# Side chain by side chain: a minibinder for a Glyco_hydro38C2 domain-containing protein

The target is a Glyco_hydro38C2 domain-containing protein.

Target sequence: MKYPAREEFLERFGLEPFKVDPEIGLFVYREGSEGQVEVEFSFSLVMRSFQVSIFIGGVEVSVISSEGVDSISIFEYAGRSGLRIEFISELGLSKAELVLEPTIHLVWSRLV

Starting minibinder: MLELLSQTVEVDGNVLYERTVYRVDGEVFVLEKEIRLDDGVVTVEISVYEADEESVLAEERRR

This is the structural model for those sequences.
């Protein structure tokens, strides 16, 4: 599983981990304004998983996750920056794109 | 405190649109969700943004 080092998250987004659990290789990050809109994304190297949660006023209003993560990369394109996630699928293409700046936007596609 | 101001759900063929409007401490936030099924692929698109309450109410009245 390919993923950005914590130094890259700090350099590119000014983010340090909100939580780390070494036993399952879990890294949790949060971006946004506490008490308003926050996005939380996490990945586990052991579970090979990626999850996004959106909070408004401290309440989780949306969550989406999947296992089978192949790679996580940082992108910057057309004035937007965030994460691109590719999954291993027996049936083909599964991917997600999480825009972190300038505004939060998520696209998550999977074969069913 | 989070208040729910409105929520609309529309289904148009293979697409479900959901728009939820919240208020937090006098500010208004919109959560938009689109779920689309095309050729065996489910795509979920989510946008969250701050909005002006009068603008949101004006849009609701046009419907």
């Amino acid at each position: 599983m390919k993923y950005p080092a914590r130094e890259e998250f700090l350099e590119r987004f000014g983010l340090e981990p909100f939580k780390v659990d070494p036993e399952i290789g879990l890294f949790v990050y949060r971006e946004g304004s506490e008490g308003q809109v926050e996005v939380e994304f996490s990945f586990s190297l052991v579970m090979r998983s990626f999850q996004v949660s959106i909070f408004i006023g401290g309440v989780e209003v949306s969550v989406i996750s999947s296992e089978g993560v192949d790679s996580i990369s940082i992108f910057e394109y057309a004035g937007r920056s965030g994460l691109r996630i590719e999954f291993i699928s027996e049936l083909g293409l599964s991917k997600a794109e999480l825009v972190l700046e300038p505004t939060i936007h998520l696209v998550w596609s999977r074969l069913v | 405190m989070l208040e729910l101001l409105s929520q609309t759900v529309e289904v148009d063929g293979n697409v479900l649109y959901e728009r939820t409007v919240y208020r937090v401490d006098g500010e208004v936030f919109v959560l938009e969700k689109e779920i689309r099924l095309d050729d065996g692929v489910v795509t979920v698109e989510i946008s969250v943004y701050e909005a002006d309450e009068e603008s949101v109410l004006a849009e609701e009245r046009r419907r």

All structures and binding effects described here are computed predictions, not laboratory measurements.

## Strands 1 and 3

The first mutant combines Q7→H on the binder's strand 1 with I35→V on strand 3, and it is predicted to bind more weakly. Neither original residue has a lasting contact with the target, and the mutant cannot be placed on it reliably, so the contacts offer no explanation. The starting sequence remains the working design.

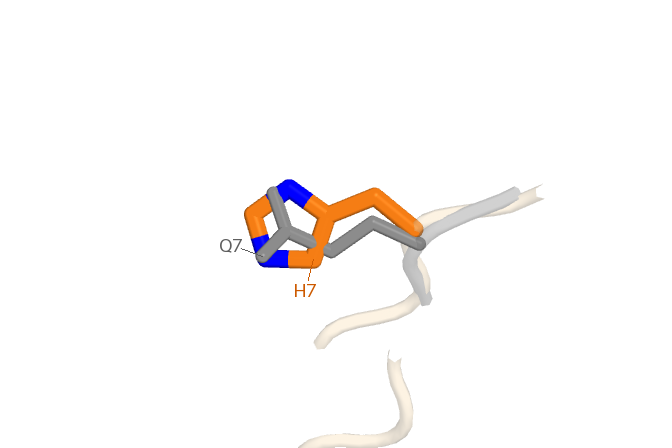
Q7→H is overlaid on the earlier design's pose, old side chain in gray and new in orange, with no target residue (blue in these close-ups) near enough to draw. Each close-up shows one of several predicted models, with close polar atoms joined by dashes; the description keeps to bonds found in a majority of the models.

E27→R, on strand 3, brings a predicted gain. The glutamate hydrogen-bonds to the target's Q36, and so does the arginine. Since the partner is unchanged, the advantage may come from arginine's longer reach or its positive charge. R27 joins the working design.

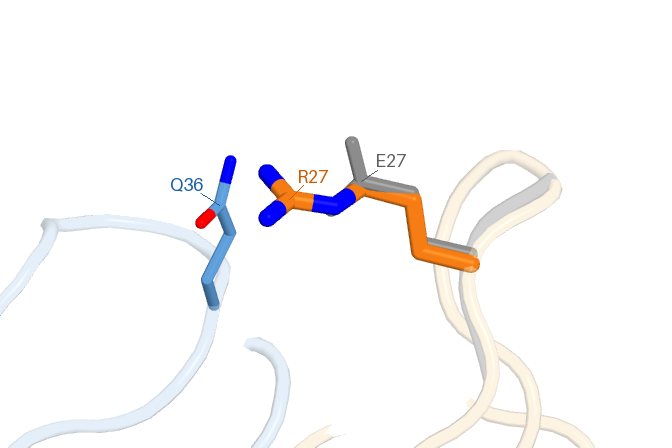
E27→R is shown beside the target's Q36.

## Around the target's H105 and S62

Together, L4→Q on strand 1 and S47→D on strand 4 give a large predicted gain. Position 4 has no persistent target contact in either form. At position 47, serine only grazes the target's I104 and H105, whereas aspartate settles against H105. A carboxylate is a plausible partner for histidine, which can donate a hydrogen bond or carry a positive charge, but neither substitution is tested alone. Both are carried forward.

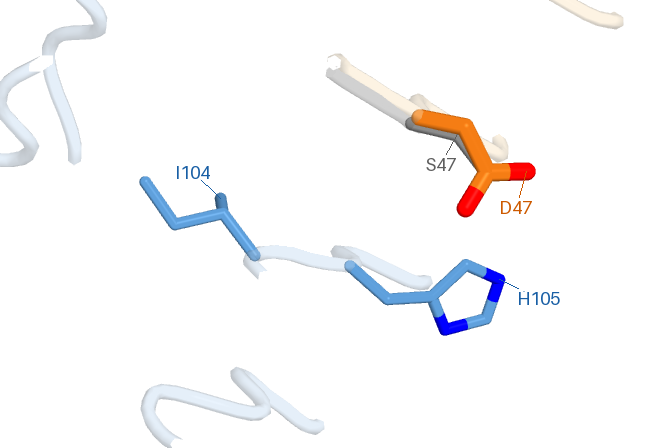
S47→D appears with the target's I104 and H105.

K33→H, on strand 3, is predicted to be neutral. Lysine brushes the target's V61 and S62, while histidine forms a hydrogen bond to S62. That bond may do little more than replace one to water. The working design keeps K33.

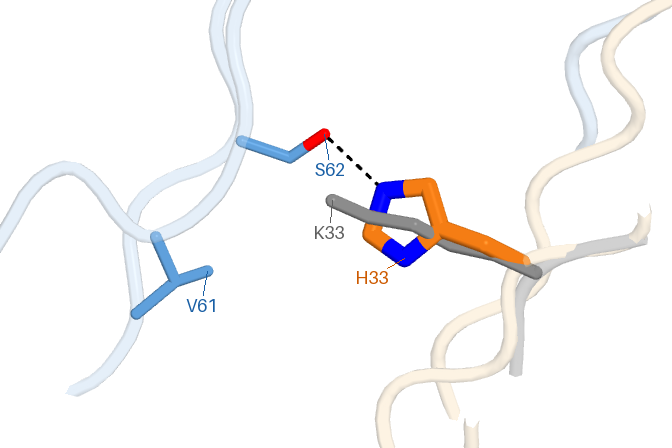
K33→H is drawn next to the target's V61 and S62.

## The patch around the target's I56 and V61

Pairing Y22→F on strand 2 with L31→Y on strand 3 is predicted to destabilize the complex. F22 still lies against the target's I56 and V61. Y31 keeps leucine's contact with V61 and also reaches the target's S62, forming a hydrogen bond. Elsewhere, the binder's V24 and V41 pick up the target's Q36 and L93, respectively, and its V48 gains a backbone hydrogen bond to the target's I104.

However, the binder's F29 loses touch with the target's I56. The bulkier residue at 31 may disturb the patch, or the hydroxyl at 22 may matter. In either case, added contacts need not mean a better fit, and neither substitution is kept.

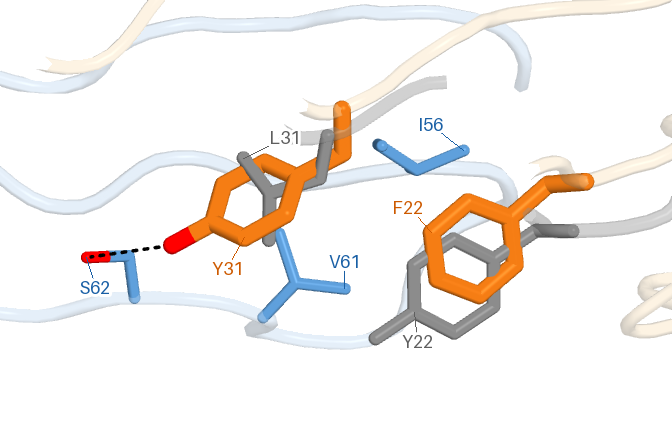
L31→Y and Y22→F are shown with the target's I56, V61 and S62.

A mutant with Y22→M on strand 2 and I46→T on strand 4 is predicted to bind far more weakly. In the working design, Y22 covers the target's I56 and V61, while I46 meets the target's L106 through both side-chain packing and backbone hydrogen bonding. The mutant's position on the target is too uncertain to read new contacts from. Removing an aromatic ring and putting a polar hydroxyl beside a leucine could each weaken hydrophobic packing. Y22 and I46 stay.

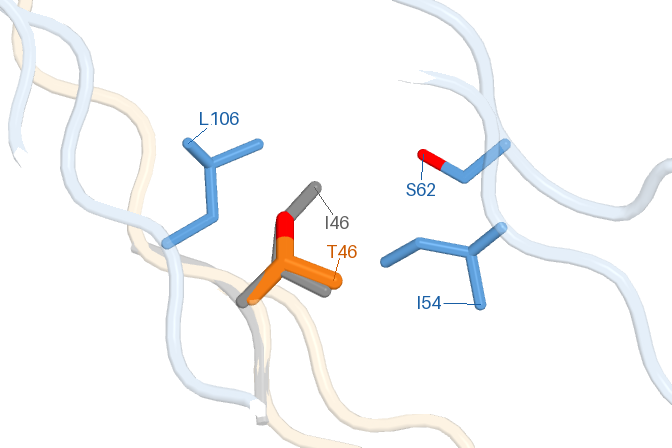
I46→T is pictured among the target's I54, S62 and L106.

On its own, F29→M on strand 3 causes a large predicted loss. Phenylalanine spans the target's Q36, V37 and I56, but methionine retains only I56, and the binder's V24 also slips away from the target's G57. Hydrophobicity alone seems insufficient here, probably because a slender, flexible chain cannot cover the same surface as a broad ring. F29 is retained.

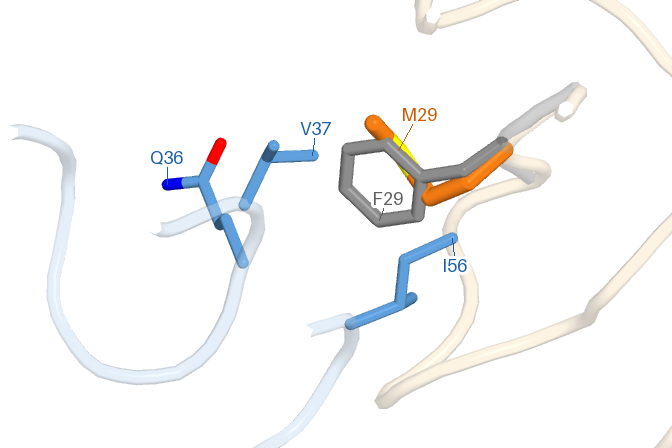
F29→M appears alongside the target's Q36, V37 and I56.

## Strand 4 and the sheet beside it

The neighboring strand 4 substitutions T43→L and V44→Y are predicted to stabilize the complex. T43 hydrogen-bonds to the target's S109; leucine gives up that bond and instead rests against V107 and S109. At position 44, tyrosine preserves valine's contact with the target's I64 and its backbone hydrogen bonding to W108, and adds packing against W108 and R110.

The larger side chains plausibly bury more of the target strand while leaving the backbone pairing intact, though their separate contributions are unknown. Both enter the working design.

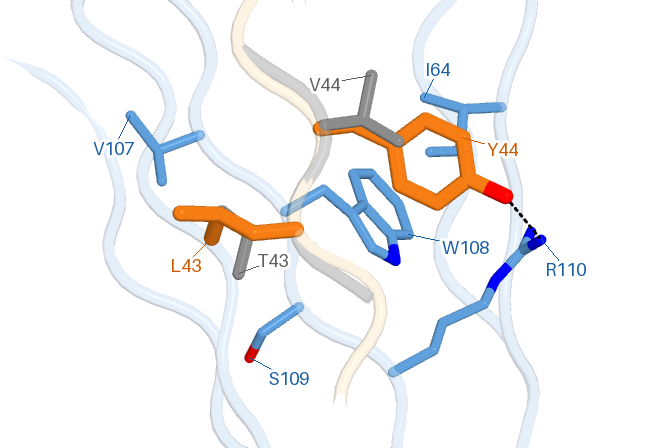
V44→Y and T43→L are shown with the target's I64, V107, W108, S109 and R110.

With T20→V on strand 2, predicted binding is essentially unchanged. The substitution trades a hydroxyl for a methyl group at a site where neither residue consistently meets the target. T20 stays.

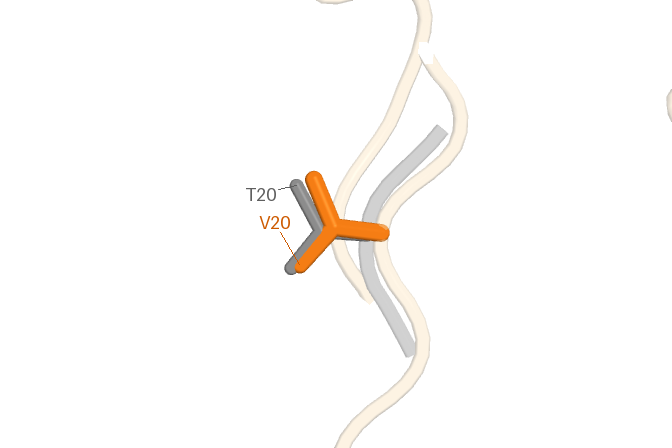
T20→V is shown with no target residue close enough to draw.

Combining Y44→I and D47→V, both on strand 4, is predicted to be neutral. Isoleucine keeps the contact with the target's I64 and the backbone bond to W108, but loses the ring's packing against W108 and R110. In the current working design, D47 also hydrogen-bonds to the target's H105, whereas valine only leans against it.

Meanwhile, the binder's I46 reaches the target's I64, and its V48 forms a backbone hydrogen bond with the target's I104. These additions may offset the losses, and they caution against treating Y44 or D47 as indispensable. The working design is unchanged.

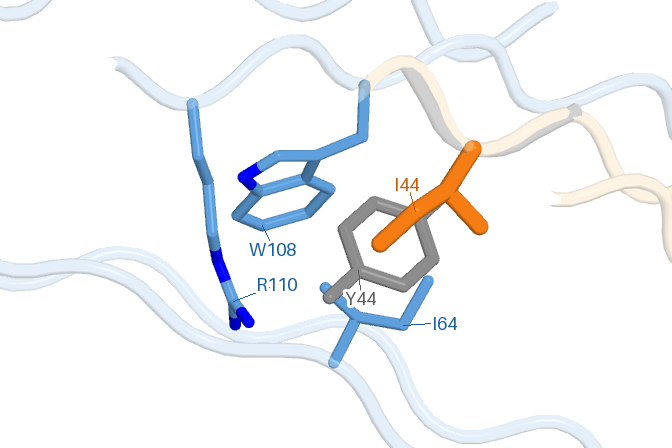
Y44→I is drawn with the target's I64, W108 and R110.

Q7→R, on strand 1, yields neither a predicted gain nor a loss. Even the long arginine side chain finds no regular partner on the target, so Q7 remains.

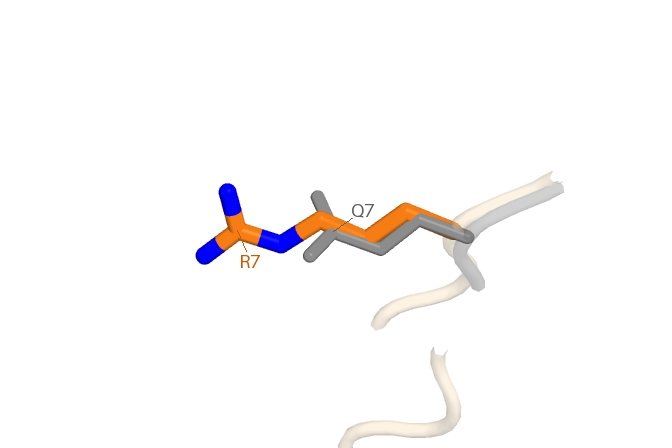
Q7→R appears without any target residue in drawing range.

## Beside the target's C-terminus

L37→A on strand 3 and V42→R on strand 4 together leave predicted binding about where it was. Alanine loses leucine's faint contact with the target's terminal V112. Arginine loses valine's packing against that same residue but maintains the backbone hydrogen bonding to the target's R110. This suggests that side-chain contact with V112 contributes little. Neither substitution is adopted.

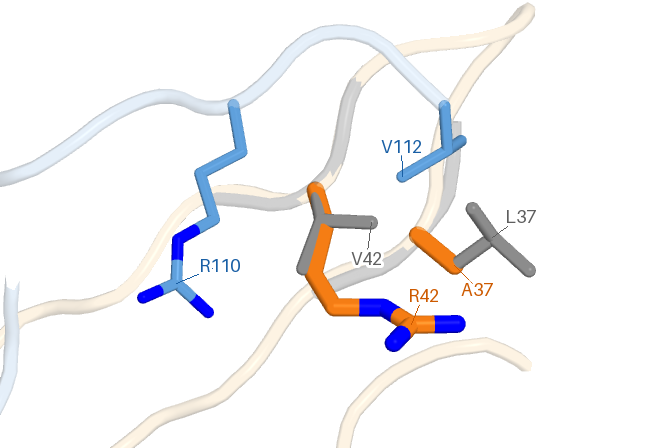
V42→R and L37→A are shown near the target's R110 and V112.

At the same positions, L37→R with V42→L is also predicted to be neutral. R37 skims the target's V112 much as leucine does, and L42 reproduces both valine's packing against V112 and its backbone bond to R110. Valine, arginine and leucine all support that bond, which may explain why position 42 is so tolerant. L37 and V42 remain.

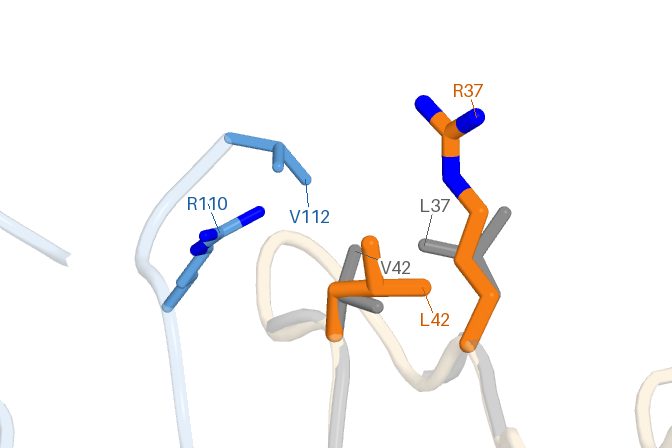
V42→L and L37→R are pictured with the target's R110 and V112.

## Across strands 2, 3 and 4

Y22→K on strand 2, joined by Y44→I on strand 4, is predicted to be strongly deleterious. Lysine still lies against the target's I56 and V61. I44 again keeps the target's I64 and the backbone bond to W108 while giving up packing with W108 and R110. Elsewhere, the binder's K33 gains a hydrogen bond to the target's S62 and its I46 meets the target's I54, but its L2 and L43 part from the target's I56 and V107, respectively.

Because Y44→I is tolerated alongside D47→V, suspicion falls on the lysine, which brings a charge to a hydrophobic patch. That remains an inference, since Y22→K is not tested alone. Both tyrosines stay.

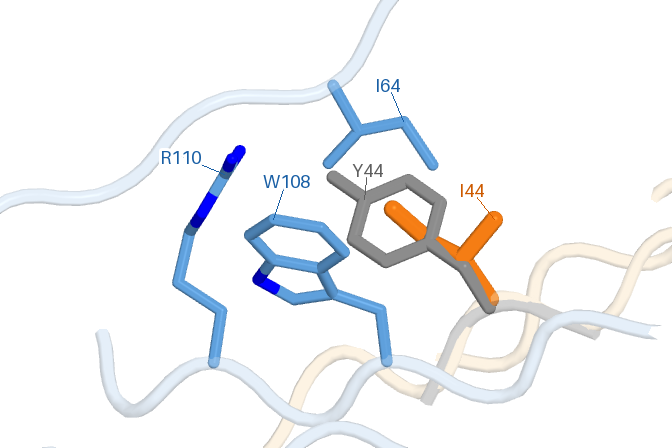
Y44→I is shown beside the target's I64, W108 and R110.

The mutant carrying L37→I on strand 3 and D47→N on strand 4 is predicted to bind about as tightly as the working design. Position 37 loses its marginal contact with the target's V112. Asparagine stays against the target's H105 without aspartate's hydrogen bond, while the binder's V48 gains a backbone bond to the target's I104, perhaps in compensation. Neither substitution is carried forward.

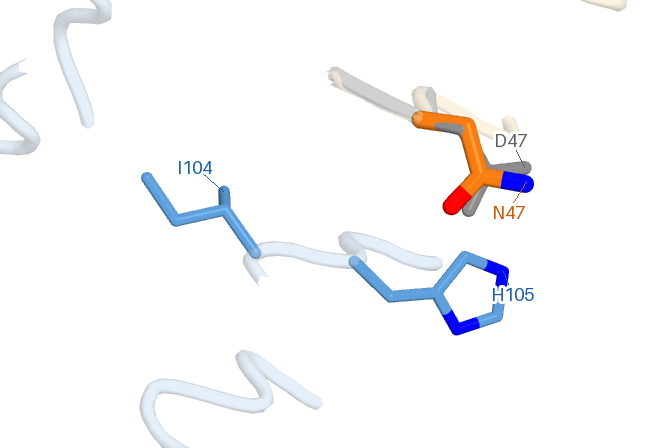
D47→N is drawn with the target's I104 and H105.

E32→D, on strand 3, makes no appreciable difference to predicted binding. It shortens the side chain while preserving its charge, and neither version holds a contact with the target. E32 is kept.

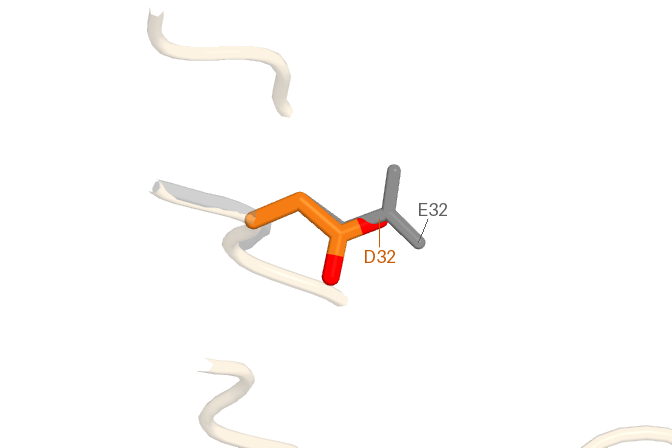
E32→D is shown with no target residue near enough to include.

## The whole interface

The best design carries L4→Q, E27→R, T43→L, V44→Y and S47→D. It is predicted to bind far more tightly than the starting minibinder, and its interface is modelled with confidence.

Its sequence: MLEQLSQTVEVDGNVLYERTVYRVDGRVFVLEKEIRLDDGVVLYEIDVYEADEESVLAEERRR

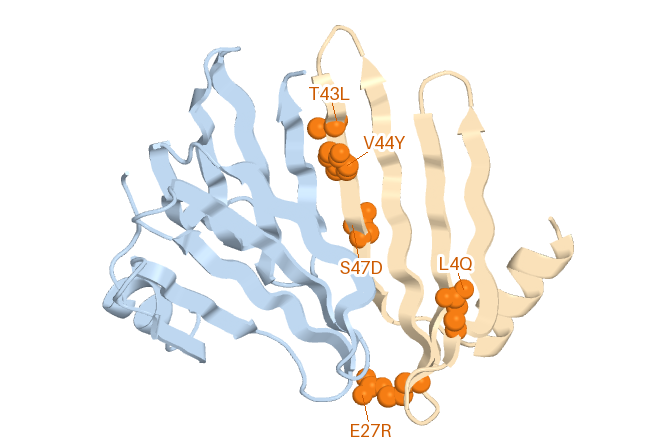
The whole final complex is shown with the target in pale blue, the binder in pale orange and the side chains that differ from the start as orange spheres.

The predictions favor a binder that pairs with the target's last strand and terminus, with backbone hydrogen bonds from the binder's G40, V42, Y44 and I46 to the target's V112, R110, W108 and L106, respectively. Along this stretch, they favor sizeable hydrophobic or aromatic side chains at binder positions 43, 44 and 46. The binder's E45 and D47 both hydrogen-bond to the target's H105, although valine and asparagine also reach it from position 47 and are tolerated in paired mutants.

Over the target's V37, I56 and V61, the predictions favor keeping the binder's aromatic F29 and Y22, with L31 alongside. Next to the target's Q36, they prefer arginine to glutamate at binder position 27. Binder positions 20, 32, 33, 37 and 42 accept the substitutions tried without predicted benefit.

The clearest thing to avoid is trading the ring at 29 for a flexible chain. Paired mutants also argue, less directly, against methionine or lysine at 22, threonine at 46, and phenylalanine at 22 combined with tyrosine at 31. Overall, the predictions favor keeping the target's hydrophobic surface well covered over simply adding hydrogen bonds.